# Editing an antibody Fv against Killer protein

The surface this antibody covers on Killer protein, from Gammaproteobacteria, is mostly helical, with adjoining loops and a short stretch of strand. It mixes nonpolar side chains, including methionine, isoleucine and proline, with charged ones.

Target sequence: MRLPLHHRLRSSKTLGKEQNDKSIKHKRLKKFAETGSMAGLPAQFESRLKMILTALHTATNLQDMMDIPALRCHPLKGDRTGEYAVEVNGNWRVTFKIDEPNTFDVNLEDYH

Starting Fv: VH: EVTLKESGPALVKPTQTLTLTCTFSGFSLDDPLVEVGWIRQPPGKALEWLANIYNKDRKFYNPSLKNRLTISKDTSKNQVVLTMTNMDPVDTATYYCARAYDTAFDVWGQGTMVTVSS VL: DIQMTQSPSSLSASVGDRVTITCLASEDIVDYLAWYQQKPGKAPKLLIYAASSLQSGVPSRFSGSGSGTDYTLTISSLQPEDFATYYCQQSKSKSWTFGGGTKVEIK

Structure prediction before any mutation:
């Protein structure tokens, strides 16, 4: 089965999107986005991370992310103002920044 | 094992309010990826989504029916309740409750047939 | 509201045939697409989630493909137990939408 990351992320350059290597900070998440490899990531995250990365790749503004309720996309507060989070599960999230049309500084973090 | 079961009246008169209860087991609505939804199907017709509820009491409704629908939960009883006002014969359908995990309805109740007739 | 146009509405096929069912969304649904099978008198059963991921316990002859607005369910070699109605469903937006269904009948 072909991962949507393969044919979307590699071909999105022409839409004004930045290259993946500058967009994703988390090393293992970047490898997953580029190759489909789950090495060093919890196996149960695969489906959720695939959907999150597909949405980040497709989005051209913040509202595109906010308009997908399943992402649980919300702004971070305090000294992380300007960052946004998407839930992976109860303990993990994907964070990102946005400078339209690009998402960048994409990270996977345990927030406990 | 995850299960859901619909309960409520089999017959409702036009203009009455329908109340359906979904009793579930084997999962929690505190899981942020879990939703419970209601779907109906008139005899011989397509599936129609009605409403979802998930954690922190967030709710979404079919916009064509929004003024007639209320969804609520009682987590102490593992129940989700759907109320639909001003019933009409065109609302005759089988009503399902189902669990969605990460937006796909992976477990369904057996459904309950509701007939709206005088 | 996102419209889901499913085609064909019905088809006739023989055991062993390759069957293709399509769903067209009125806007990009970002792979938020599931496929269900429903037999008469029964609740629907999930086959495919996230456009292309096979649900546990579903035979590998079922596959999902597509992206953006165009999605396809394929049954590579139709079996007697596959005669049923199939539905697609988008979950990208606040209001979820099913396609109109495709009835697969014995030829």
């Amino acid at each position: 089965m072909r991962l949507p990351l393969h044919h979307r992320l590699r071909s999105s350059k022409t839409l004004g999107k930045e290259q993946n290597d500058k967009s994703i900070k988390h090393k293992r998440l970047k490898k997953f986005a580029e190759t489909g490899s789950m090495a060093g990531l919890p196996a149960q995250f695969e489906s959720r991370l695939k959907m999150i990365l597909t949405a980040l790749h497709t989005a051209t503004n913040l509202q595109d992310m906010m308009d997908i309720p399943a992402l649980r996309c919300h702004p971070l507060k305090g000294d992380r103002t300007g960052e946004y989070a998407v839930e992976v599960n109860g303990n993990w999230r994907v964070t990102f920044k946005i400078d339209e049309p690009n998402t960048f500084d994409v990270n996977l973090e345990d927030y406990h | 094992e995850v299960t859901l079961k619909e309960s409520g009246p089999a017959l409702v008169k036009p203009t009455q309010t329908l109340t359906l209860t979904c009793t579930f087991s084997g999962f929690s609505l505190d899981d942020p990826l879990v939703e419970v939804g209601w779907i109906r199907q008139p005899p011989g017709k397509a599936l129609e989504w009605l409403a979802n509820i998930y954690n922190k009491d967030r709710k979404f409704y079919n916009p064509s029916l929004k003024n007639r629908l209320t969804i609520s939960k009682d987590t102490s009883k593992n129940q989700v309740v759907l109320t639909m006002t001003n019933m009409d014969p065109v609302d005759t359908a089988t009503y399902y409750c189902a669990r969605a995990y990460d937006t796909a309805f992976d477990v369904w109740g057996q459904g309950t047939m509701v007939t709206v007739s005088s | 509201d996102i419209q889901m146009t499913q085609s064909p509405s019905s088809l006739s096929a023989s055991v062993g045939d390759r069957v293709t069912i399509t769903c067209l969304a009125s806007e990009d649904i970002v792979d938020y697409l599931a496929w269900y099978q429903q037999k008469p008198g029964k609740a629907p059963k999930l086959l495919i989630y996230a456009a292309s991921s096979l649900q546990s316990g579903v035979p590998s002859r079922f596959s999902g493909s597509g992206s953006g607005t165009d999605y396809t369910l394929t049954i590579s070699s139709l079996q007697p137990e596959d005669f049923a109605t199939y539905y697609c469903q988008q979950s990208k937006s606040k209001s979820w939408t099913f396609g109109g269904g495709t009835k697969v009948e014995i030829k």

Every structure and outcome here comes from a prediction of the interface, and none has been checked by experiment. Numbering is sequential along each chain and follows no antibody scheme. Binder residues carry the label VH or VL, while unlabelled residues belong to the target. Each round edits the baseline, meaning the best design so far.

## Round 1: VL D28S

VL D28S, in CDR-L1, is predicted to strengthen binding. VL Asp28 only grazes Thr58, and the serine has no lasting contact with the target. Removing a negative charge from the rim may help, but the contacts do not explain the gain. The edit enters the baseline.

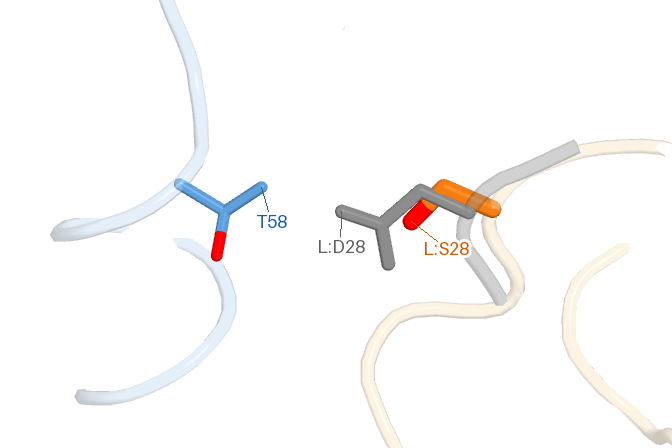
VL D28S near Thr58, with the old side chain in gray, the new one in orange and target residues in blue. Each close-up shows one of several predicted models, with close polar atoms joined by dashes; only those that persist from model to model count as bonds in the text.

## Round 2: VH P32V and VL S93G

Pairing VH P32V in CDR-H1 with VL S93G in CDR-L3 gives a predicted gain. VH Pro32 lies against Glu87 and Gly90, whereas the valine rests on Asn89, and both make a backbone hydrogen bond to Arg72. VL Ser93 brushes Asp67 and Pro69, and the glycine brushes only Pro69.

Both edits allow more backbone freedom, which might help the loops settle, though neither can be credited alone. Both are carried forward.

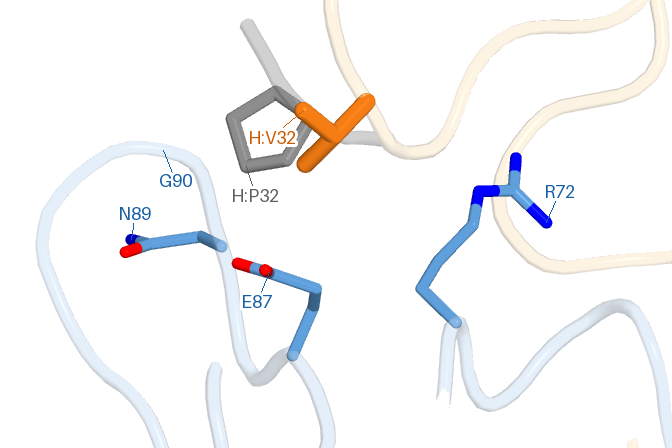
VH P32V with Arg72, Glu87, Asn89 and Gly90.

## Round 3: VL K92V

VL K92V, in CDR-L3, comes out behind in the prediction. Lysine and valine both sit against Ile68, so the contacts offer no clear cause. Lysine has a long hydrocarbon stem, which may fit here better than a short, branched side chain. The baseline keeps VL Lys92.

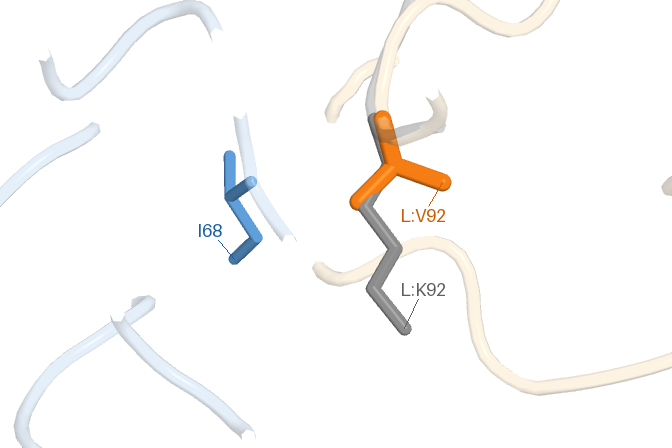
VL K92V beside Ile68.

## Round 4: VL Y49S

The framework edit VL Y49S leaves predicted binding about the same. VL Tyr49 just reaches Ser47, and the smaller serine makes no consistent contact, suggesting that the ring contributes little. The edit is not kept.

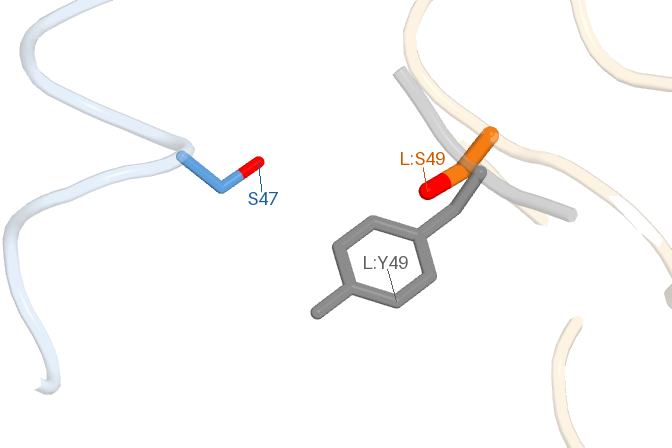
VL Y49S near Ser47.

## Round 5: VL Y49Q

At the same position, the predicted effect of VL Y49Q is neutral. Glutamine skims Ser47 as tyrosine does, and elsewhere VH Val32 picks up contact with Glu87. Three quite different side chains fare alike, as one might expect at the edge of an interface. The baseline stands.

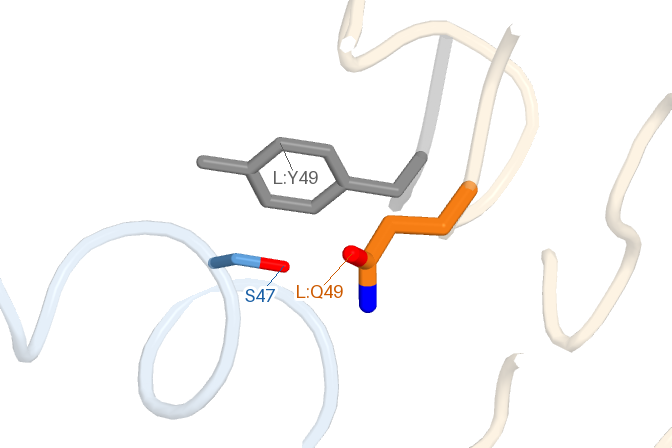
VL Y49Q near Ser47.

## Round 6: VH E35V

For VH E35V, in CDR-H1, the predicted effect is positive. VH Glu35 forms a salt bridge with Arg72, which the valine scarcely reaches. Meanwhile VH Val32 settles against Glu87, VH Tyr54 meets Pro69, and VL Tyr32 gains a hydrogen bond to the Met51 backbone.

A salt bridge has to repay the cost of stripping water from its charges. This one may be worth less than the closer fit that accompanies its removal. VH Val35 joins the baseline.

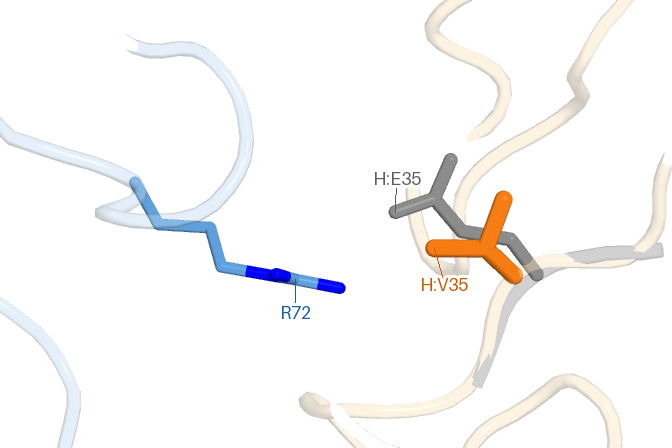
VH E35V beside Arg72.

## Round 7: VL S53D

VL S53D, in CDR-L2, comes out level in the prediction. VL Ser53 lightly touches Lys50 in the baseline, while aspartate forms salt bridges with Lys50 and Arg2. VH Arg58 also gains a hydrogen bond to the Pro69 backbone.

However, hydrogen bonds from VL Tyr32 to Met51, and from VL Ala50 and VL Ser52 to Lys50, disappear. The changes plausibly cancel, and the serine stays.

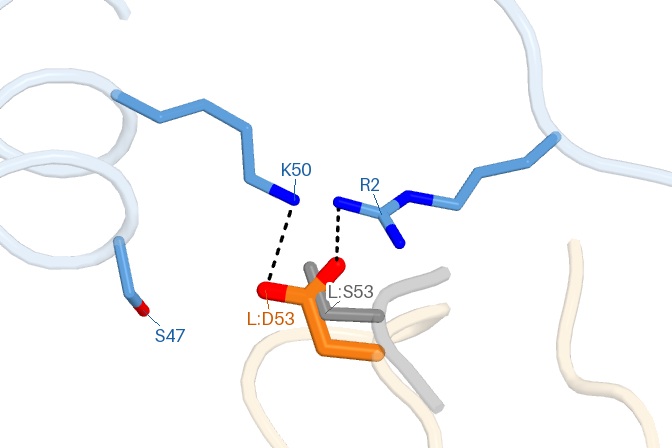
VL S53D with Arg2, Ser47 and Lys50.

## Round 8: VH Y54R and VL S95H

Combining VH Y54R in CDR-H2 with VL S95H in CDR-L3 gives a large predicted loss. VH Tyr54 lies against Pro69 and Arg72, but the arginine merely grazes Ala70. Neither residue at VL position 95 holds a target contact. The binder shifts, parting VH Phe60 from Pro69 and breaking the hydrogen bonds from VH Val32 to Arg72 and VL Tyr32 to Met51.

A new positive charge near Arg72 is a plausible cause, although the edits are not separated. Both are dropped.

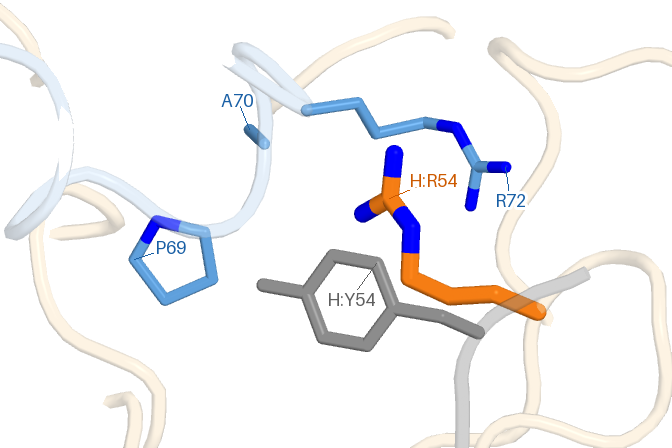
VH Y54R with Pro69, Ala70 and Arg72.

## Round 9: VH Y54L

VH Y54L makes little predicted difference. Leucine keeps the tyrosine's contact with Arg72 but gives up Pro69. Elsewhere, VL Asp31 gains a salt bridge with Arg2, while VH Arg58 comes close to the similarly charged Arg72. A nonpolar side chain without a ring thus seems adequate. The baseline retains tyrosine.

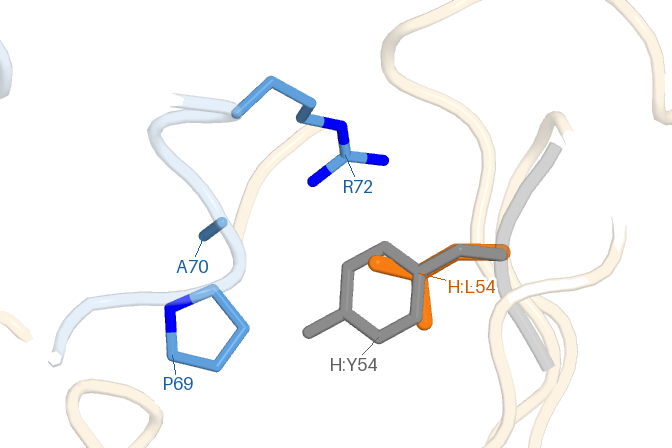
VH Y54L with Pro69, Ala70 and Arg72.

## Round 10: VH Y54L and VH D102A

VH Y54L together with VH D102A, in CDR-H3, is predicted to weaken binding greatly. The leucine again rests on Arg72, with VH Arg58 nearby. The salt bridge from VH Asp102 to Arg48 vanishes, leaving an alanine that only brushes Arg48 and Ala70, although VH Thr103 gains contact with Met51.

Since VH Y54L alone is neutral, the loss points to VH D102A and probably to the missing charge pair. Neither edit is kept.

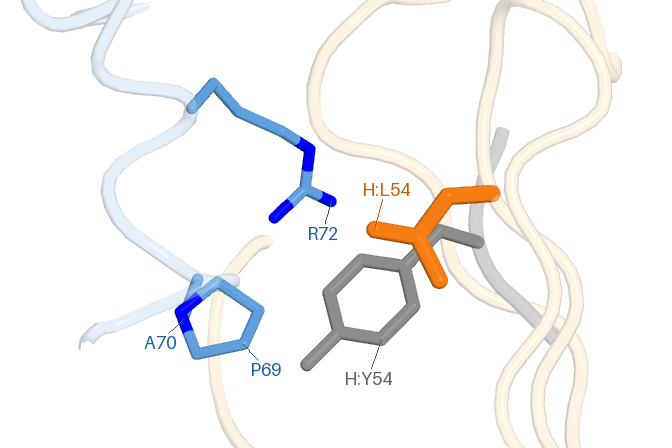
VH Y54L in the paired variant, with Pro69, Ala70 and Arg72.

## Round 11: VL Y32I and VL K92V

With VL Y32I in CDR-L1 and VL K92V in CDR-L3, the predicted effect is negative. Isoleucine still touches Met51 but lacks the tyrosine's hydrogen bond and its contact with Ile68. VL Val92 stays against Ile68. VL Val30 leaves Ala55 and VL Ala50 releases Lys50 and Met51, while VH Thr103 meets Met51.

VL K92V is already a predicted loss alone, so the isoleucine's share is unclear. The baseline is unchanged.

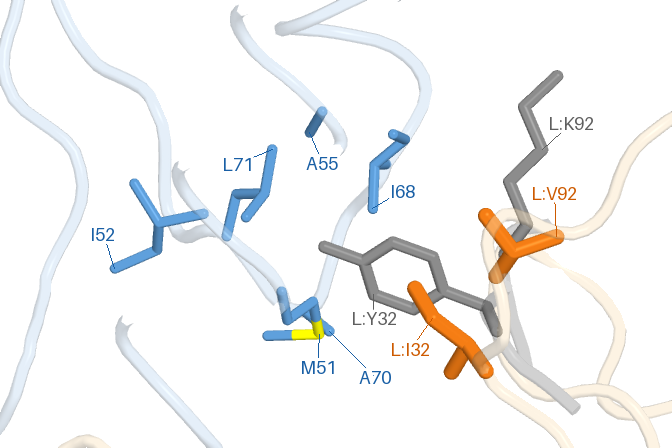
VL Y32I and VL K92V with target residues including Met51, Ala55 and Ile68.

## Round 12: VH D102Y

VH D102Y comes out far behind in the prediction. The salt bridge with Arg48 is lost and the binder docks differently, placing the tyrosine against Ile24, Ala33, Leu53 and His57. With both a small and a bulky replacement faring badly, the aspartate's charge seems to be what matters. VH Asp102 stays.

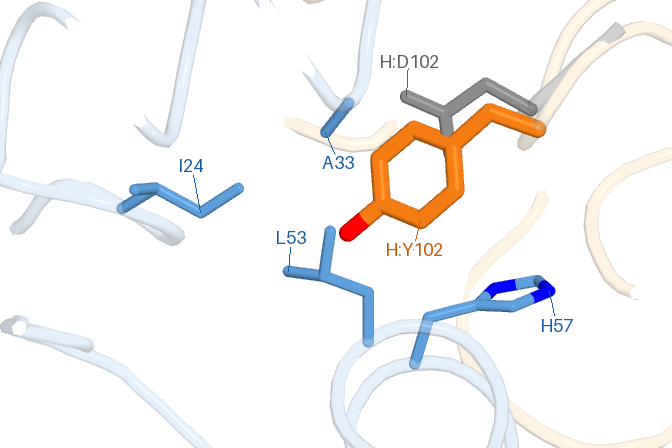
VH D102Y with Ile24, Ala33, Leu53 and His57, the old binder superimposed on the new pose.

## Round 13: VL A50S

Predicted binding holds roughly steady with VL A50S, in CDR-L2. Serine lies against Met51 as alanine does, but the backbone hydrogen bond to Lys50 goes, as does the bond from VL Tyr32 to Met51. New contact between VH Arg58 and Pro69 may compensate. The edit is set aside.

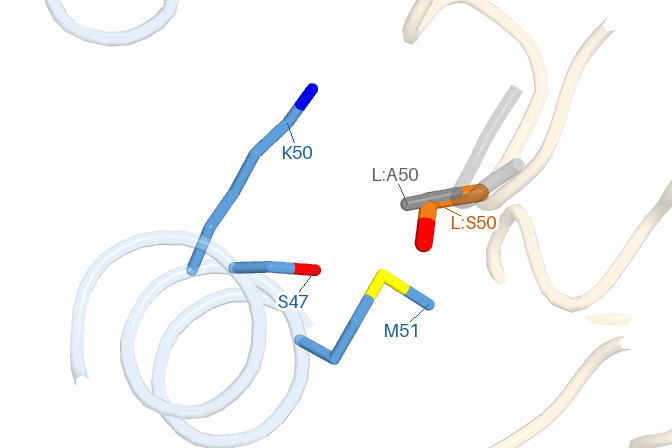
VL A50S with Ser47, Lys50 and Met51.

## Round 14: VL Y32L

VL Y32L roughly ties with the baseline in the prediction. Leucine remains against Met51 without the tyrosine's hydrogen bond or Ile68 contact. VL Val30 also leaves Thr54 and Ala55, and VL Ala50 loses its bond to Lys50. The contacts do not explain why this costs so little, though covering Met51 may be enough. The tyrosine remains.

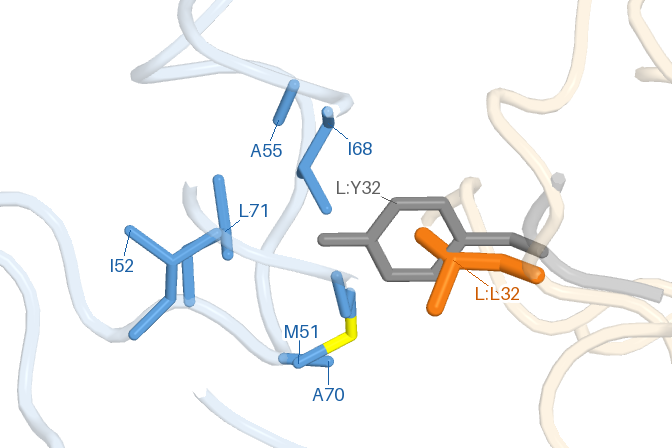
VL Y32L with target residues including Met51, Ala55 and Ile68.

## Round 15: VH V32E and VL K94F

VH V32E in CDR-H1 plus VL K94F in CDR-L3 has a strongly negative predicted effect. Glutamate preserves the backbone hydrogen bond to Arg72, but replaces valine's packing against Glu87 and Asn89 with a negative charge near Glu87. At VL position 94, lysine and phenylalanine both just skim Pro69. VH Tyr54 loses Pro69, while VH Arg58 bonds to that residue's backbone and nears Arg72.

Charge repulsion may contribute, but this pair alone cannot assign the cause. Both edits are discarded.

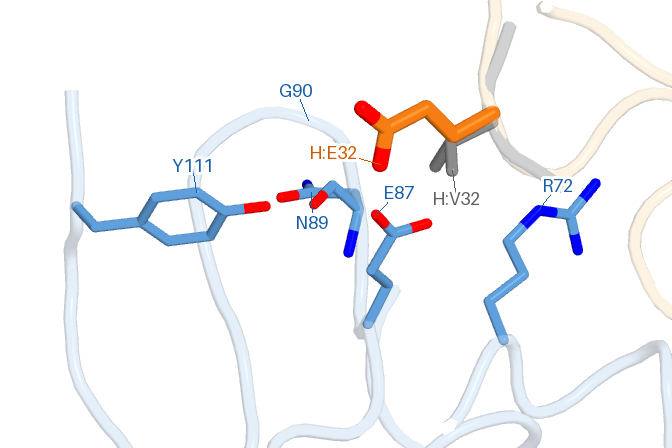
VH V32E with Arg72, Glu87, Asn89, Gly90 and Tyr111.

## Round 16: VH L33Q

VH L33Q, in CDR-H1, is predicted to weaken binding. VH Leu33 leans on Arg48, whereas glutamine lies against Val88. New hydrogen bonds link VH Asn55 to Arg72 and VH Arg58 to the Pro69 backbone, but VH Arg58 also approaches the positive charge of Arg72. Leucine may supply useful nonpolar cover for Arg48, and it stays in the baseline.

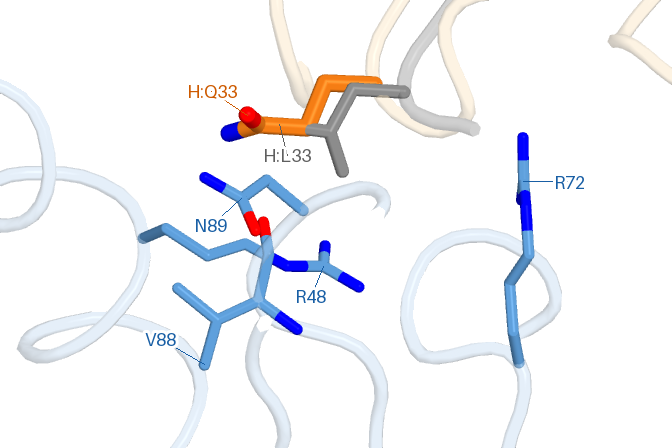
VH L33Q with Arg48, Arg72, Val88 and Asn89.

## Round 17: VH V32E

On its own, VH V32E is a predicted loss. The backbone bond to Arg72 survives and VH Arg58 bonds to the Pro69 backbone, but valine's packing again gives way to a probable repulsion with Glu87. The loss is smaller than in round 15, suggesting that VL K94F adds a cost in that pairing. The valine is retained.

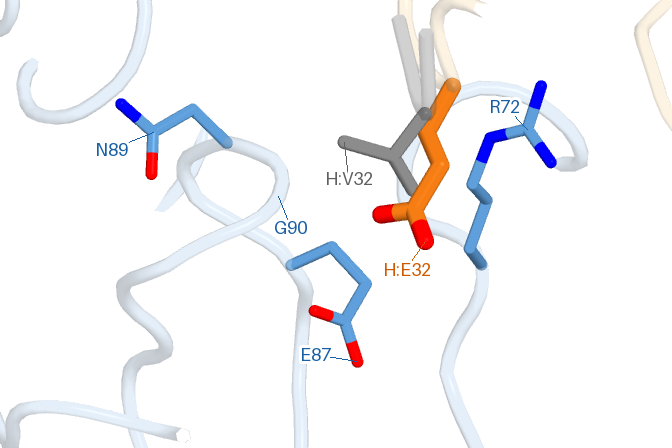
VH V32E with Arg72, Glu87, Asn89 and Gly90.

## The resulting design

The best design is the baseline set in round 6, carrying VH P32V, VH E35V, VL D28S and VL S93G. It comes out far ahead of the start in the prediction, with moderate confidence in the modelled interface.

Final Fv: VH: EVTLKESGPALVKPTQTLTLTCTFSGFSLDDVLVVVGWIRQPPGKALEWLANIYNKDRKFYNPSLKNRLTISKDTSKNQVVLTMTNMDPVDTATYYCARAYDTAFDVWGQGTMVTVSS VL: DIQMTQSPSSLSASVGDRVTITCLASESIVDYLAWYQQKPGKAPKLLIYAASSLQSGVPSRFSGSGSGTDYTLTISSLQPEDFATYYCQQSKGKSWTFGGGTKVEIK

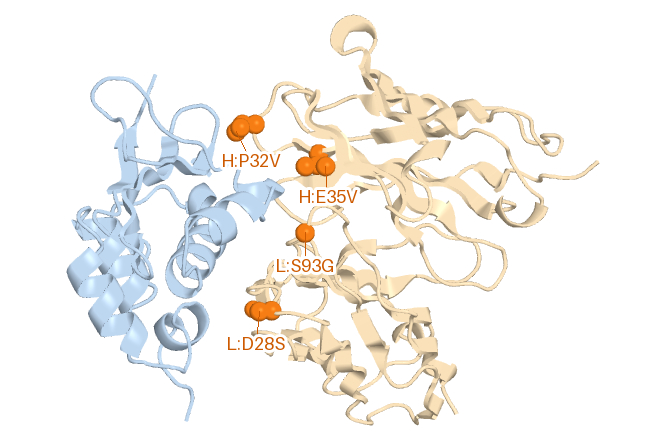
The whole final complex, with the target in pale blue, the binder in pale orange and side chains that differ from the start as orange spheres.

## What this target wants from a binder

The predictions most clearly favor an aspartate at VH 102 paired with Arg48, supported by a nonpolar leucine at VH 33. Around Pro69, Arg72 and Glu87 they favor uncharged side chains: valine at VH 32 and VH 35, and tyrosine or leucine at VH 54. VH Phe60 also covers Pro69, though it is never varied.

On the light chain, the predictions accept tyrosine or leucine at VL 32 against Met51, and prefer lysine to valine at VL 92 against Ile68. VL Val30 and VL Ser52, also unvaried, add contacts along the helix. VL 49, VL 50 and VL 53 tolerate the replacements tried without benefiting from them.

The changes to avoid, by these predictions, are removing the acidic partner of Arg48, swapping its leucine cover for glutamine, placing a negative charge beside Glu87 and, less certainly, placing a positive one beside Arg72. A salt bridge is no guarantee of a predicted gain, so each needs weighing against the packing and hydrogen bonds around it.